# Side-chain replacements in a minibinder against a Nitrospira CheW-like domain

The site on this CheW-like domain-containing protein, from an unclassified Nitrospira, poses a problem of mixed chemistry. Valine, proline and methionine side chains lie among aspartates and backbone polar groups, and a binder that covers such a surface displaces water from all of them. Here a 71-residue minibinder meets the site with two helices and the loop between them. Every structure and outcome below comes from prediction, and none from experiment.

Target sequence: MEQRLDREESSAGSRPVLLRPSPPSRFCLFMLGAESFAVELNHVREIFTLESITPVPDMPPVLVGVANVHGVIVPLADLRPVLGMPSSSALRYAVIMRCGAQQIGIVIDEVPEIGTIEANDTLEKLPDEMARHRPFLSGLLRLGSRVSGLVEVSRLMAMVDGTFDQEAA

Starting binder: EEERKERFERLFERRKEVLKKAMAKAPEEGSEEQIRSLLKFFLEIKAARSGDPEDREAIREVLKEFEEEEQ

Modelled complex:
């Protein structure tokens, strides 16, 4: 889990990591409205094309229903209501993620992109205002000109299941 | 109260039927266990999001009964 830096310095004896090399971080990048979001690709099981969403009675608004993802019933979340965004009629895909023993999909309209961190890319702290209104984010990921909210899957799950306490409020 | 418990029992059963239909065919290995796990998860969400302490208690009673039936 912790970062493992791969030694590639050609001549210097500096070796920040003693163990196995780590692959470059890759992210699934998706849009909700005009806002971009990212999730680490190692938490994504697949991008699933939705044919239908099966509503489940009496669910909170964030949970729009379930889908059968290759024999696994996965609850589907629509983050637009949480973000104060209008509903979308084009819920065509879901980013299927795992969090421990559970899985959850975020419904989206368009095929997401894959991004890889490059030399000038950064991970920045959330502004306080954004952190209050986006509790499922852990930071801002800047990949070139694209700025994306970095989704932390455990925070997302806690928000969905109602166990998220505002961080010491 | 018995009426609260019955309300959540009916909700649990309605959700069970929906999840069975979402499986799209006869249960496969582990599908019944998966459905029960999701049903418990959804009721836990309902309890955590409920502001009414009596509803939370009734939901916990329903959850307890279904865990006992798994025996």
């Amino acid at each position: 889990m912790e970062q493992r830096l791969d030694r590639e310095e050609s001549s210097a004896g500096s070796r920040p990591v003693l163990l196995r090399p780590s692959p470059p971080s890759r992210f699934c990048l998706f849009m909700l409205g005009a806002e971009s979001f990212a999730v680490e690709l190692n938490h994504v099981r697949e991008i699933f094309t939705l044919e239908s969403i099966t509503p489940v009675p009496d669910m909170p608004p964030v949970l729009v229903g379930v889908a059968n993802v290759h024999g696994v019933i996965v609850p589907l979340a629509d983050l637009r209501p949480v973000l104060g965004m209008p509903s979308s009629s084009a819920l065509r895909y879901a980013v299927i993620m795992r969090c421990g023993a559970q899985q959850i999909g975020i419904v989206i309209d368009e095929v997401p992109e894959i991004g890889t961190i490059e030399a000038n890319d950064t991970l920045e702290k959330l502004p306080d205002e954004m952190a209050r209104h986006r509790p499922f984010l852990s930071g801002l990921l800047r990949l070139g000109s694209r700025v994306s909210g970095l989704v932390e899957v455990s925070r997302l799950m806690a928000m969905v299941d109602g166990t998220f306490d505002q961080e010491a409020a | 109260e018995e009426e609260r418990k019955e309300r959540f029992e009916r909700l649990f059963e309605r959700r069970k039927e929906v999840l069975k239909k979402a499986m799209a065919k006869a249960p496969e290995e582990g599908s019944e266990e998966q459905i029960r796990s999701l049903l418990k998860f959804f009721l836990e969400i309902k309890a955590a999001r409920s502001g009414d302490p009596e509803d939370r208690e009734a939901i916990r009673e329903v959850l307890k009964e279904f865990e006992e039936e798994e025996q």

Each mutant is built on, and compared with, the best design so far, called the reference. The starting binder is the first reference.

## 1. Gln34Leu

The binder is altered by Gln34Leu, and its predicted grip on the target is greatly loosened. In the reference, Gln34 of helix 2 hydrogen-bonds to the backbone of target Gly71 and Ile73 and lies against Val72 and Ile73. Leucine is similar in size but cannot make these bonds, which probably explains why the mutant has no reliably modelled position on the target.

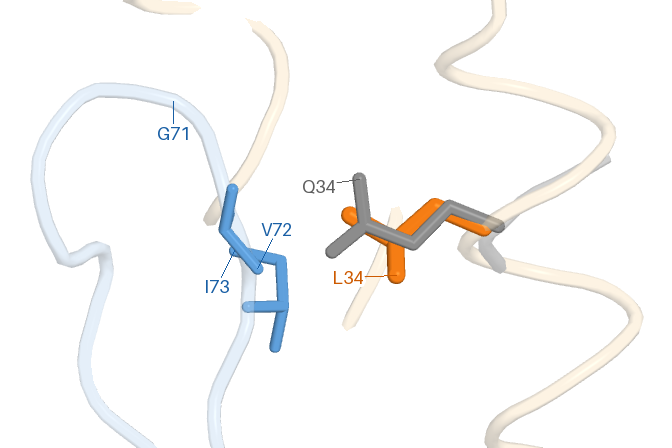
Gln34Leu laid onto the reference pose near target Gly71, Val72 and Ile73, with the old side chain gray, the new one orange and target residues blue. Here and below, any dashes link polar atoms that lie close in one sampled model; the text goes by what most predictions agree on, which may be fewer bonds.

## 2. Arg49Lys

What Arg49Lys does to predicted binding is weaken it. Arg49, on helix 2, touches target Pro60 and Gly162 and donates hydrogen bonds to the backbone of Met159 and Val160. The mutant's placement is uncertain. Lysine keeps the charge, so the reach and broad hydrogen-bonding edge of the guanidinium group seem to matter.

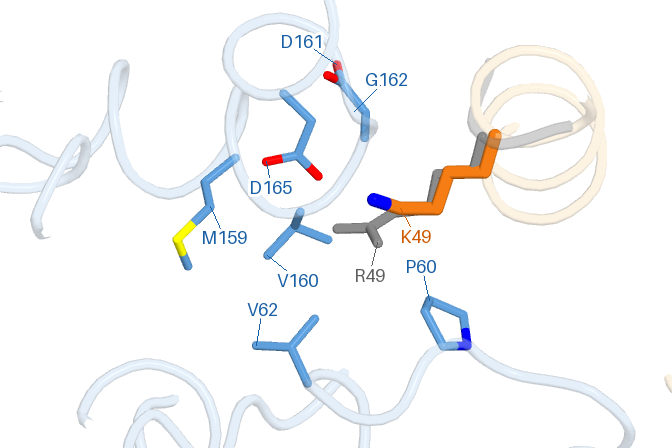
Arg49Lys with target Pro60, Met159, Val160 and Gly162.

## 3. Ile45Lys

The Ile45Lys mutant loses much of its predicted affinity. Ile45 of helix 2 rests against target Pro60 and Asp161, and with lysine no dependable complex emerges. A nearby aspartate might seem to invite a positive charge, but the position probably needs nonpolar contact with the proline more.

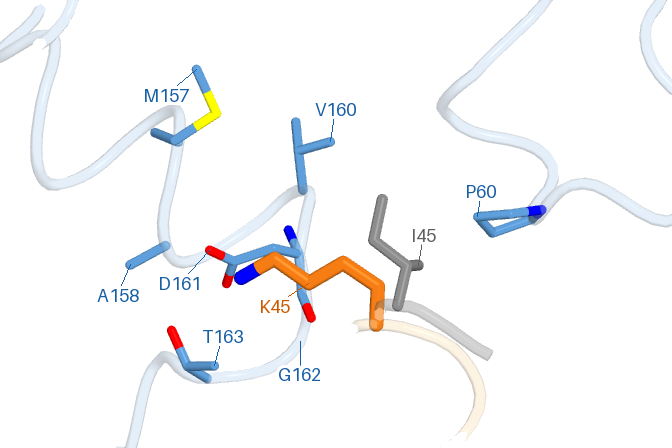
Ile45Lys laid onto the reference pose near target Pro60, Val160 and Asp161.

## 4. Arg15Met

Swapping in Arg15Met is predicted to make a stronger binder. Arg15, on helix 1, covers target Val56 and Pro57 and hydrogen-bonds to the backbone of Pro57 and Asp58. Methionine gives up the bonds but keeps the nonpolar contacts, plausibly without the cost of partly desolvating a charge.

Elsewhere, binder Phe41 reaches target Pro75 and binder Phe42 reaches Leu63, while binder Val18 and Gln34 lose some packing. This mutant becomes the reference.

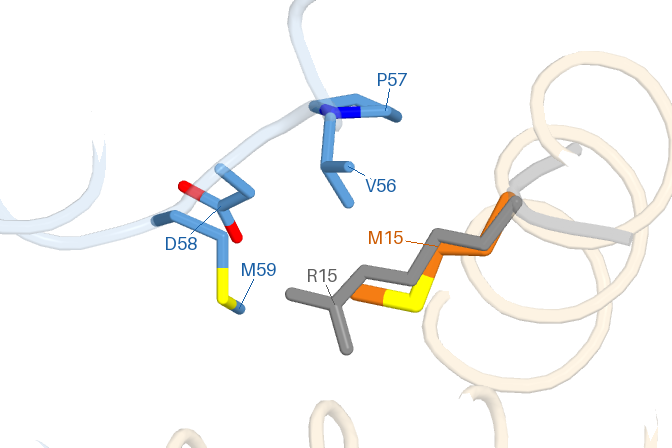
Arg15Met with target Val56, Pro57 and Asp58.

## 5. Leu11Phe and Ile45Leu

Together, Leu11Phe and Ile45Leu appear to impair modelled binding severely. In the reference, Leu11 of helix 1 lies against target Pro57 and Asp58, while Ile45 now touches Met59, Pro60, Val160 and Asp161. The mutant cannot be placed with confidence. Both replacements remain hydrophobic, which suggests a problem of shape at one position or both.

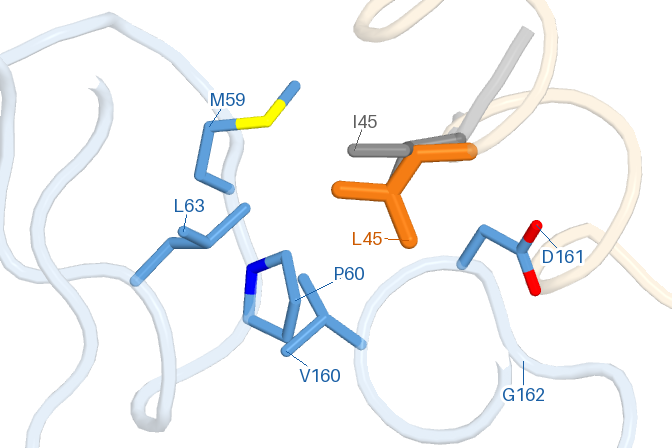
Ile45Leu with target Met59, Pro60, Val160 and Asp161.

## 6. Met15Gly and Ala48Thr

Edited by Met15Gly and Ala48Thr, the binder is expected to bind much less strongly. Gly15 loses methionine's hold on target Val56 and Pro57, and binder Leu11 leaves Pro57 and Asp58. On helix 2, Thr48 adds target Asp161 to alanine's contact with Gly162, and binder Lys46 gains contacts with the Asp58 backbone and Met59. Glycine removes a side chain and tends to destabilize helices, making it the likelier cause, though the pair does not isolate it.

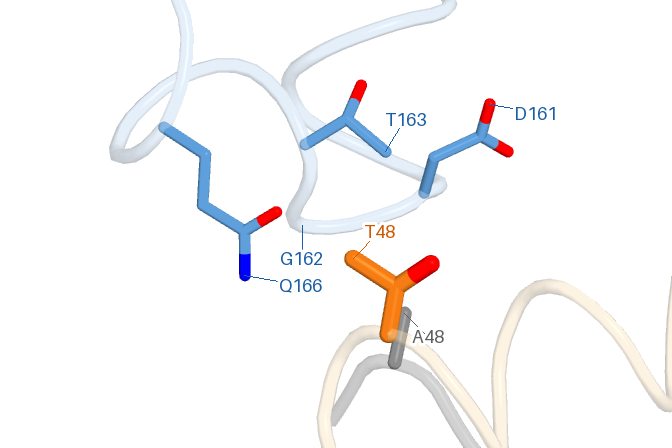
Ala48Thr with target Asp161 and Gly162.

## 7. Ala22Thr and Phe42Tyr

The binder is altered by Ala22Thr and Phe42Tyr, and its computed grip is sharply loosened. In the reference, the backbone of Ala22 in helix 1 hydrogen-bonds to target Asn68, and Phe42 of helix 2 sits among target Val56, Met59, Leu63 and Val66. No trustworthy arrangement is found for the mutant. Tyrosine may force a hydroxyl into a nonpolar patch, or the branched threonine may disturb its helix.

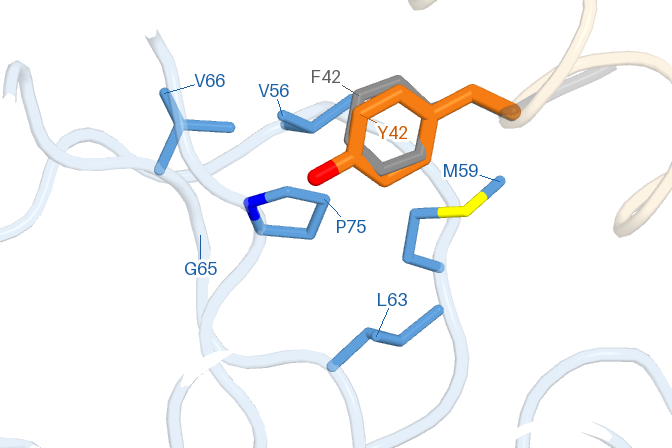
Phe42Tyr with target Val56, Met59, Leu63 and Val66.

## 8. Met15Thr

The effect of Met15Thr on predicted binding is to weaken it. Threonine only grazes target Val56 and Pro57, which methionine covers, and a regained contact between binder Val18 and Pro57 does not compensate. The position apparently needs a longer side chain to reach this target loop.

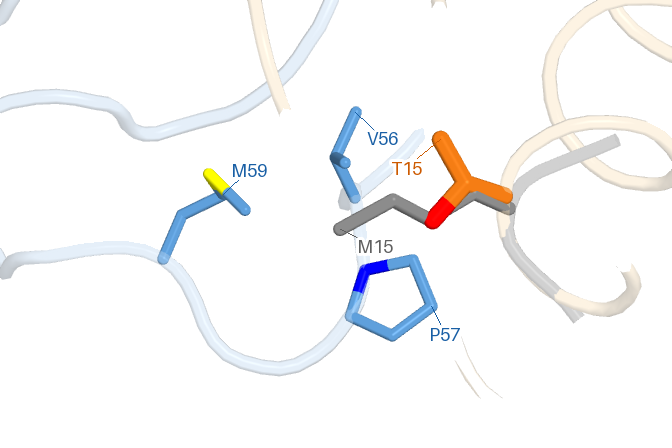
Met15Thr with target Val56, Pro57 and Met59.

## 9. Met15Lys and Ile45Gln

The mutant carrying Met15Lys and Ile45Gln suffers a large loss of predicted affinity. Its pose is unreliable, so new contacts cannot be assigned. The replacements bring polar groups to places where Met15 covers target Val56 and Pro57 and Ile45 covers Met59, Pro60 and Val160. Either could hurt, although the starting binder does accommodate a long cationic side chain at position 15.

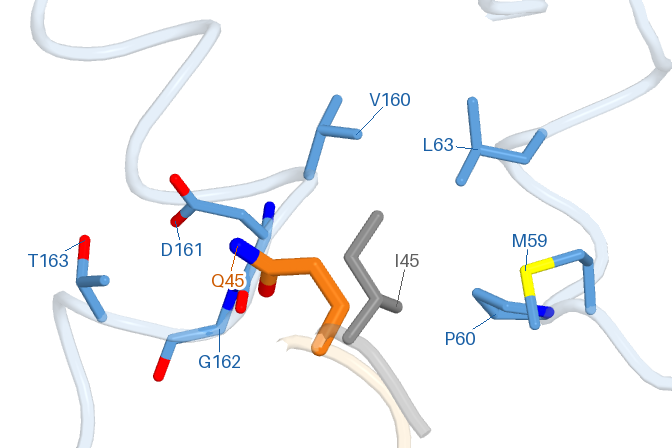
Ile45Gln laid onto the reference pose near target Met59, Pro60, Val160 and Asp161.

## 10. Met23Asn and Ala26Asn

Swapping in Met23Asn and Ala26Asn leaves a binder predicted to be stronger. Asn23, in helix 1, keeps methionine's contact with target Ile73. In the binder's loop, Ala26 only skims target Asn68 and Gly71, whereas Asn26 lies against Gly71 and hydrogen-bonds to its backbone. Binder Gln34 also recovers its packing against Ile73.

Glycine leaves its backbone accessible to a small polar partner, so the new bond is a plausible source of the gain, but the two replacements are not separated. Both enter the reference.

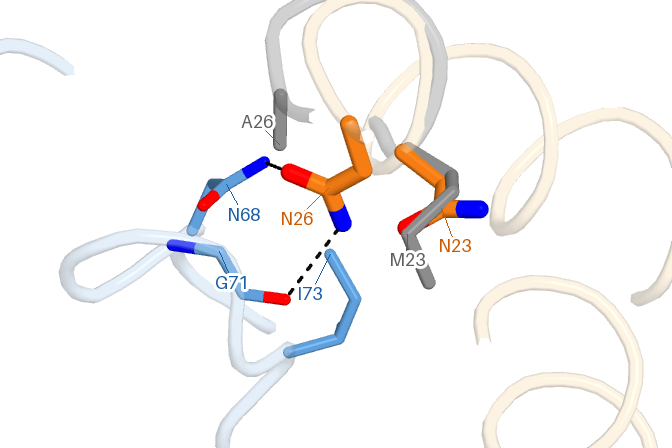
Met23Asn and Ala26Asn with target Asn68, Gly71 and Ile73.

## 11. Leu38Phe and Ala48Lys

Leu38Phe with Ala48Lys appears to impair predicted binding greatly. On helix 2, Phe38 adds target Met59 and Val66 to leucine's contacts with Ile73 and Pro75. Lys48 forms a salt bridge with target Asp161 and a hydrogen bond with Thr163, where alanine hardly reaches the surface.

Despite these additions, binder Phe42 loses target Leu63 and Val66, and binder Leu19 shifts from Val66 to Ile73. The larger ring may displace its neighbours from the hydrophobic patch, though a cost from Lys48 cannot be excluded.

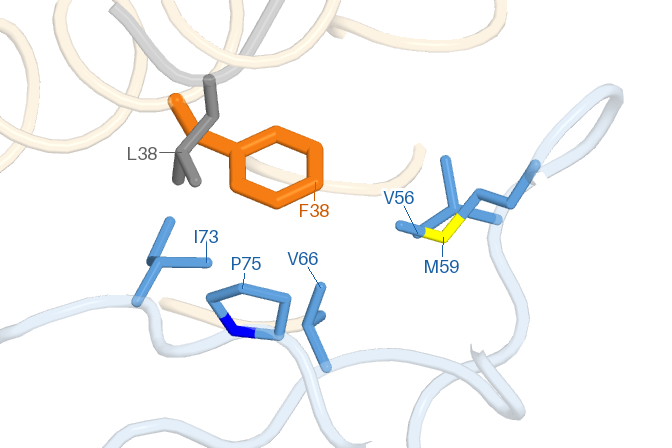
Leu38Phe with target Met59, Val66, Ile73 and Pro75.

## 12. Phe42Trp and Arg49Asn

If the binder receives Phe42Trp and Arg49Asn, it is predicted to bind far less strongly. The mutant finds no convincing placement. Tryptophan may be too large for the space Phe42 fills among target Val56, Met59, Leu63, Val66 and Pro75. Asparagine is probably too short to reproduce arginine's bonds to the backbone of target Met159 and Val160. Either defect could suffice.

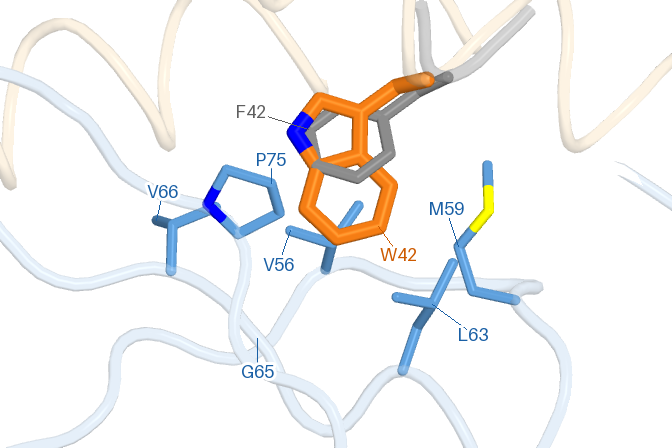
Phe42Trp with target Val56, Met59, Leu63, Val66 and Pro75.

## 13. Glu28Ser and Phe41Arg

The binder is altered by Glu28Ser and Phe41Arg, and its predicted grip is tightened. Loop residue Glu28 has no lasting contact, whereas Ser28 touches target Gly71 and hydrogen-bonds to its backbone. On helix 2, Phe41 lies against target Pro75 and Met157. Arg41 keeps Met157, trades Pro75 for Gln102, bonds to the Gln103 backbone and forms a salt bridge with Asp161.

Binder Lys25 and the Asn26 backbone also gain hydrogen bonds, to target Ser52 and Asn68 respectively, while binder Asn23 slips from Ile73. This mutant alone cannot apportion the benefit, and both replacements are carried forward.

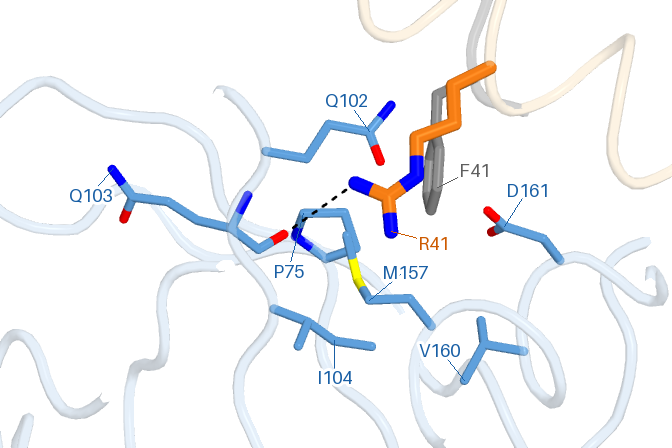
Phe41Arg with target Pro75, Gln102, Gln103, Met157 and Asp161.

## 14. Asn23Val and Ile45Phe

What Asn23Val and Ile45Phe do to computed binding is weaken it greatly. Val23 restores contact with target Ile73, and Phe45 adds Met59 and Val160 to isoleucine's contacts with Pro60 and Asp161. However, binder Arg49 loses its bond to the target Val160 backbone, and binder Gln34 loses its packing against Ile73. The ring may wedge helix 2 out of position, although valine's share is unknown.

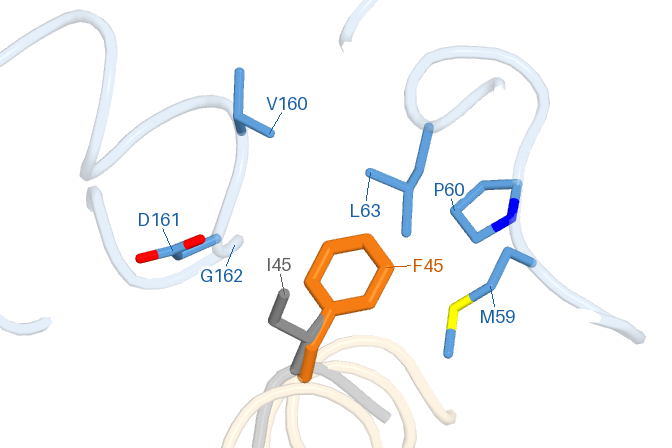
Ile45Phe with target Met59, Pro60, Val160 and Asp161.

## 15. Ile45Arg

The Ile45Arg mutant loses a great deal of predicted affinity. Isoleucine's contacts with target Pro60 and Asp161 give way to an ill-defined complex, as with lysine. Since every other replacement tried here also belongs to a much poorer mutant, the position seems to favor isoleucine's compact, branched, nonpolar shape. Only the two charged replacements, however, are tested alone.

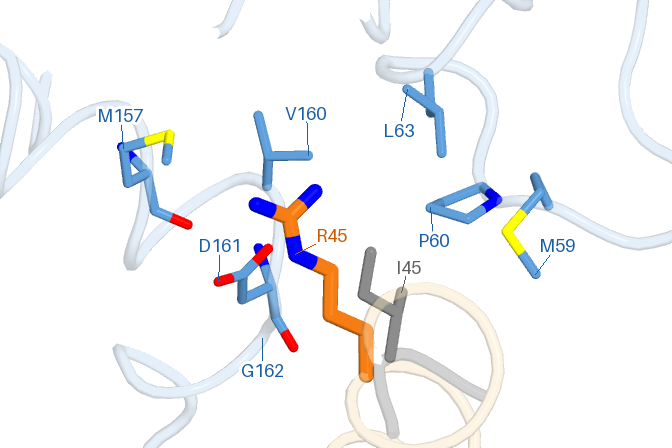
Ile45Arg laid onto the reference pose near target Met59, Pro60, Val160 and Asp161.

## 16. Lys46Asp

Swapping in Lys46Asp is expected to leave a much weaker binder. Lys46 of helix 2 forms a salt bridge with target Asp58, and the mutant has no credible docked structure. Aspartate removes the pairing and probably brings like charges together, so the loss may reflect repulsion as well as the missing bridge.

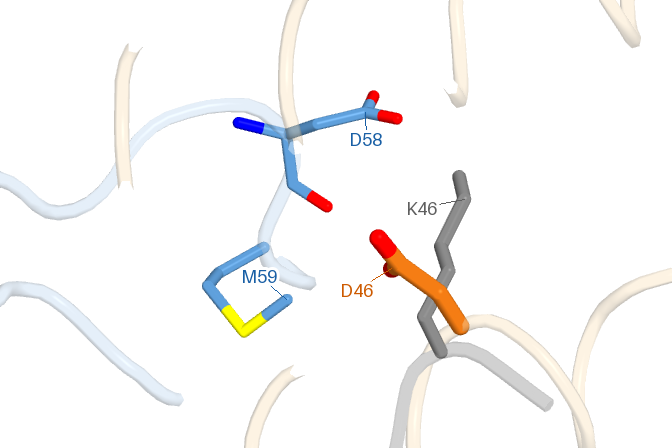
Lys46Asp laid onto the reference pose near target Asp58 and Met59.

## 17. Leu11Gln

Leu11Gln appears to impair binding in the prediction. Glutamine keeps leucine's contact with target Asp58 but loses Pro57, as do binder Arg14 and Met15. Arg14 also takes over the Asp58 salt bridge from binder Lys46. Leucine thus seems to help seat helix 1 against the proline ring.

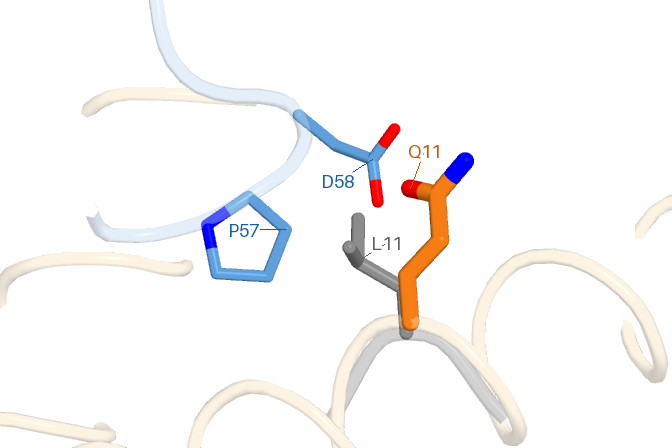
Leu11Gln with target Pro57 and Asp58.

## 18. Asn26Phe

With Asn26Phe, the binder is predicted to hold the target less strongly. Asn26 touches target Gly71 and hydrogen-bonds through its own backbone to Asn68. Phenylalanine lies against Asn68 but keeps neither interaction, and contact with target Ile73 passes from binder Ala22 to Asn23. A bulky ring probably prevents the loop from approaching as closely.

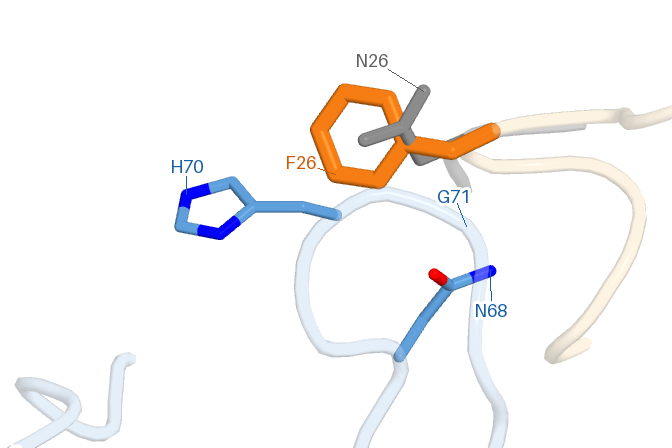
Asn26Phe with target Asn68, His70 and Gly71.

## 19. Arg41Phe

The binder is altered by Arg41Phe, and its predicted grip stays about as it was. Phenylalanine keeps target Met157 and regains Pro75, giving up arginine's interactions with Gln102, Gln103 and Asp161. Nonpolar packing and polar bonding seem to be of similar value here. Because this reversion retains Ser28, it points to Glu28Ser as the main source of the gain in mutant 13. The reference keeps Arg41.

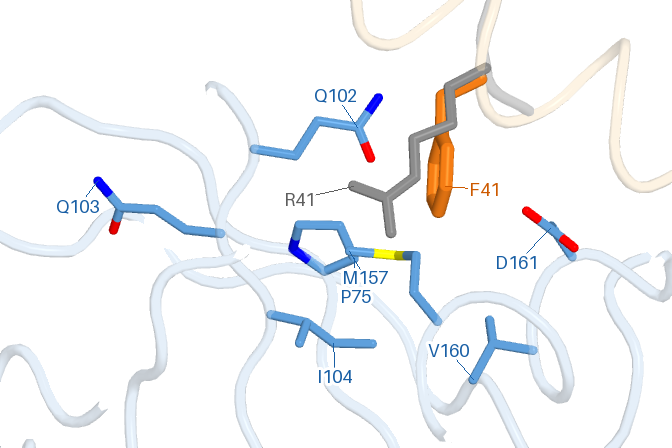
Arg41Phe with target Pro75, Gln102, Gln103, Met157 and Asp161.

## The resulting design and the target's preferences

The best design is mutant 13, which carries Arg15Met, Met23Asn, Ala26Asn, Glu28Ser and Phe41Arg. It is predicted to bind far better than the starting binder, and its interface is modelled with confidence.

Final binder: EEERKERFERLFERMKEVLKKANAKNPSEGSEEQIRSLLKRFLEIKAARSGDPEDREAIREVLKEFEEEEQ

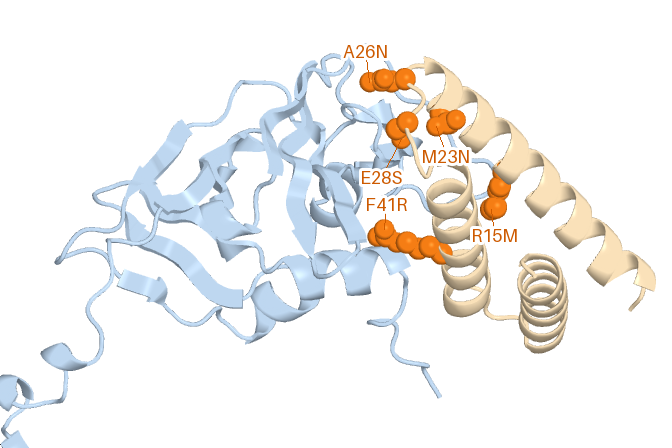
The whole final complex, with the target pale blue, the binder pale orange and side chains that differ from the start as orange spheres.

The predictions favor closely fitted nonpolar side chains over the target's hydrophobic surface. Binder Leu11 and Met15 cover target Pro57 and its neighbours, binder Leu38 and Phe42 occupy the patch formed by Val56, Met59, Leu63, Val66, Ile73 and Pro75, and binder Ile45 meets Pro60. The evidence for Leu38 and Phe42 comes only from double mutants.

Around this core, the predictions favor polar groups that reach the target's backbone: binder Gln34 for Gly71 and Ile73, the small loop residues Asn26 and Ser28 beside Gly71, and Arg49 for Met159 and Val160. Binder Lys46 suits target Asp58, while position 41 accepts either arginine or phenylalanine.

They disfavor a positive charge at binder position 45, a negative one at 46, short side chains at 15, a ring at 26 and loss of the amide at 34. Mutants with larger aromatic side chains in the core also fare poorly, even when they add contacts.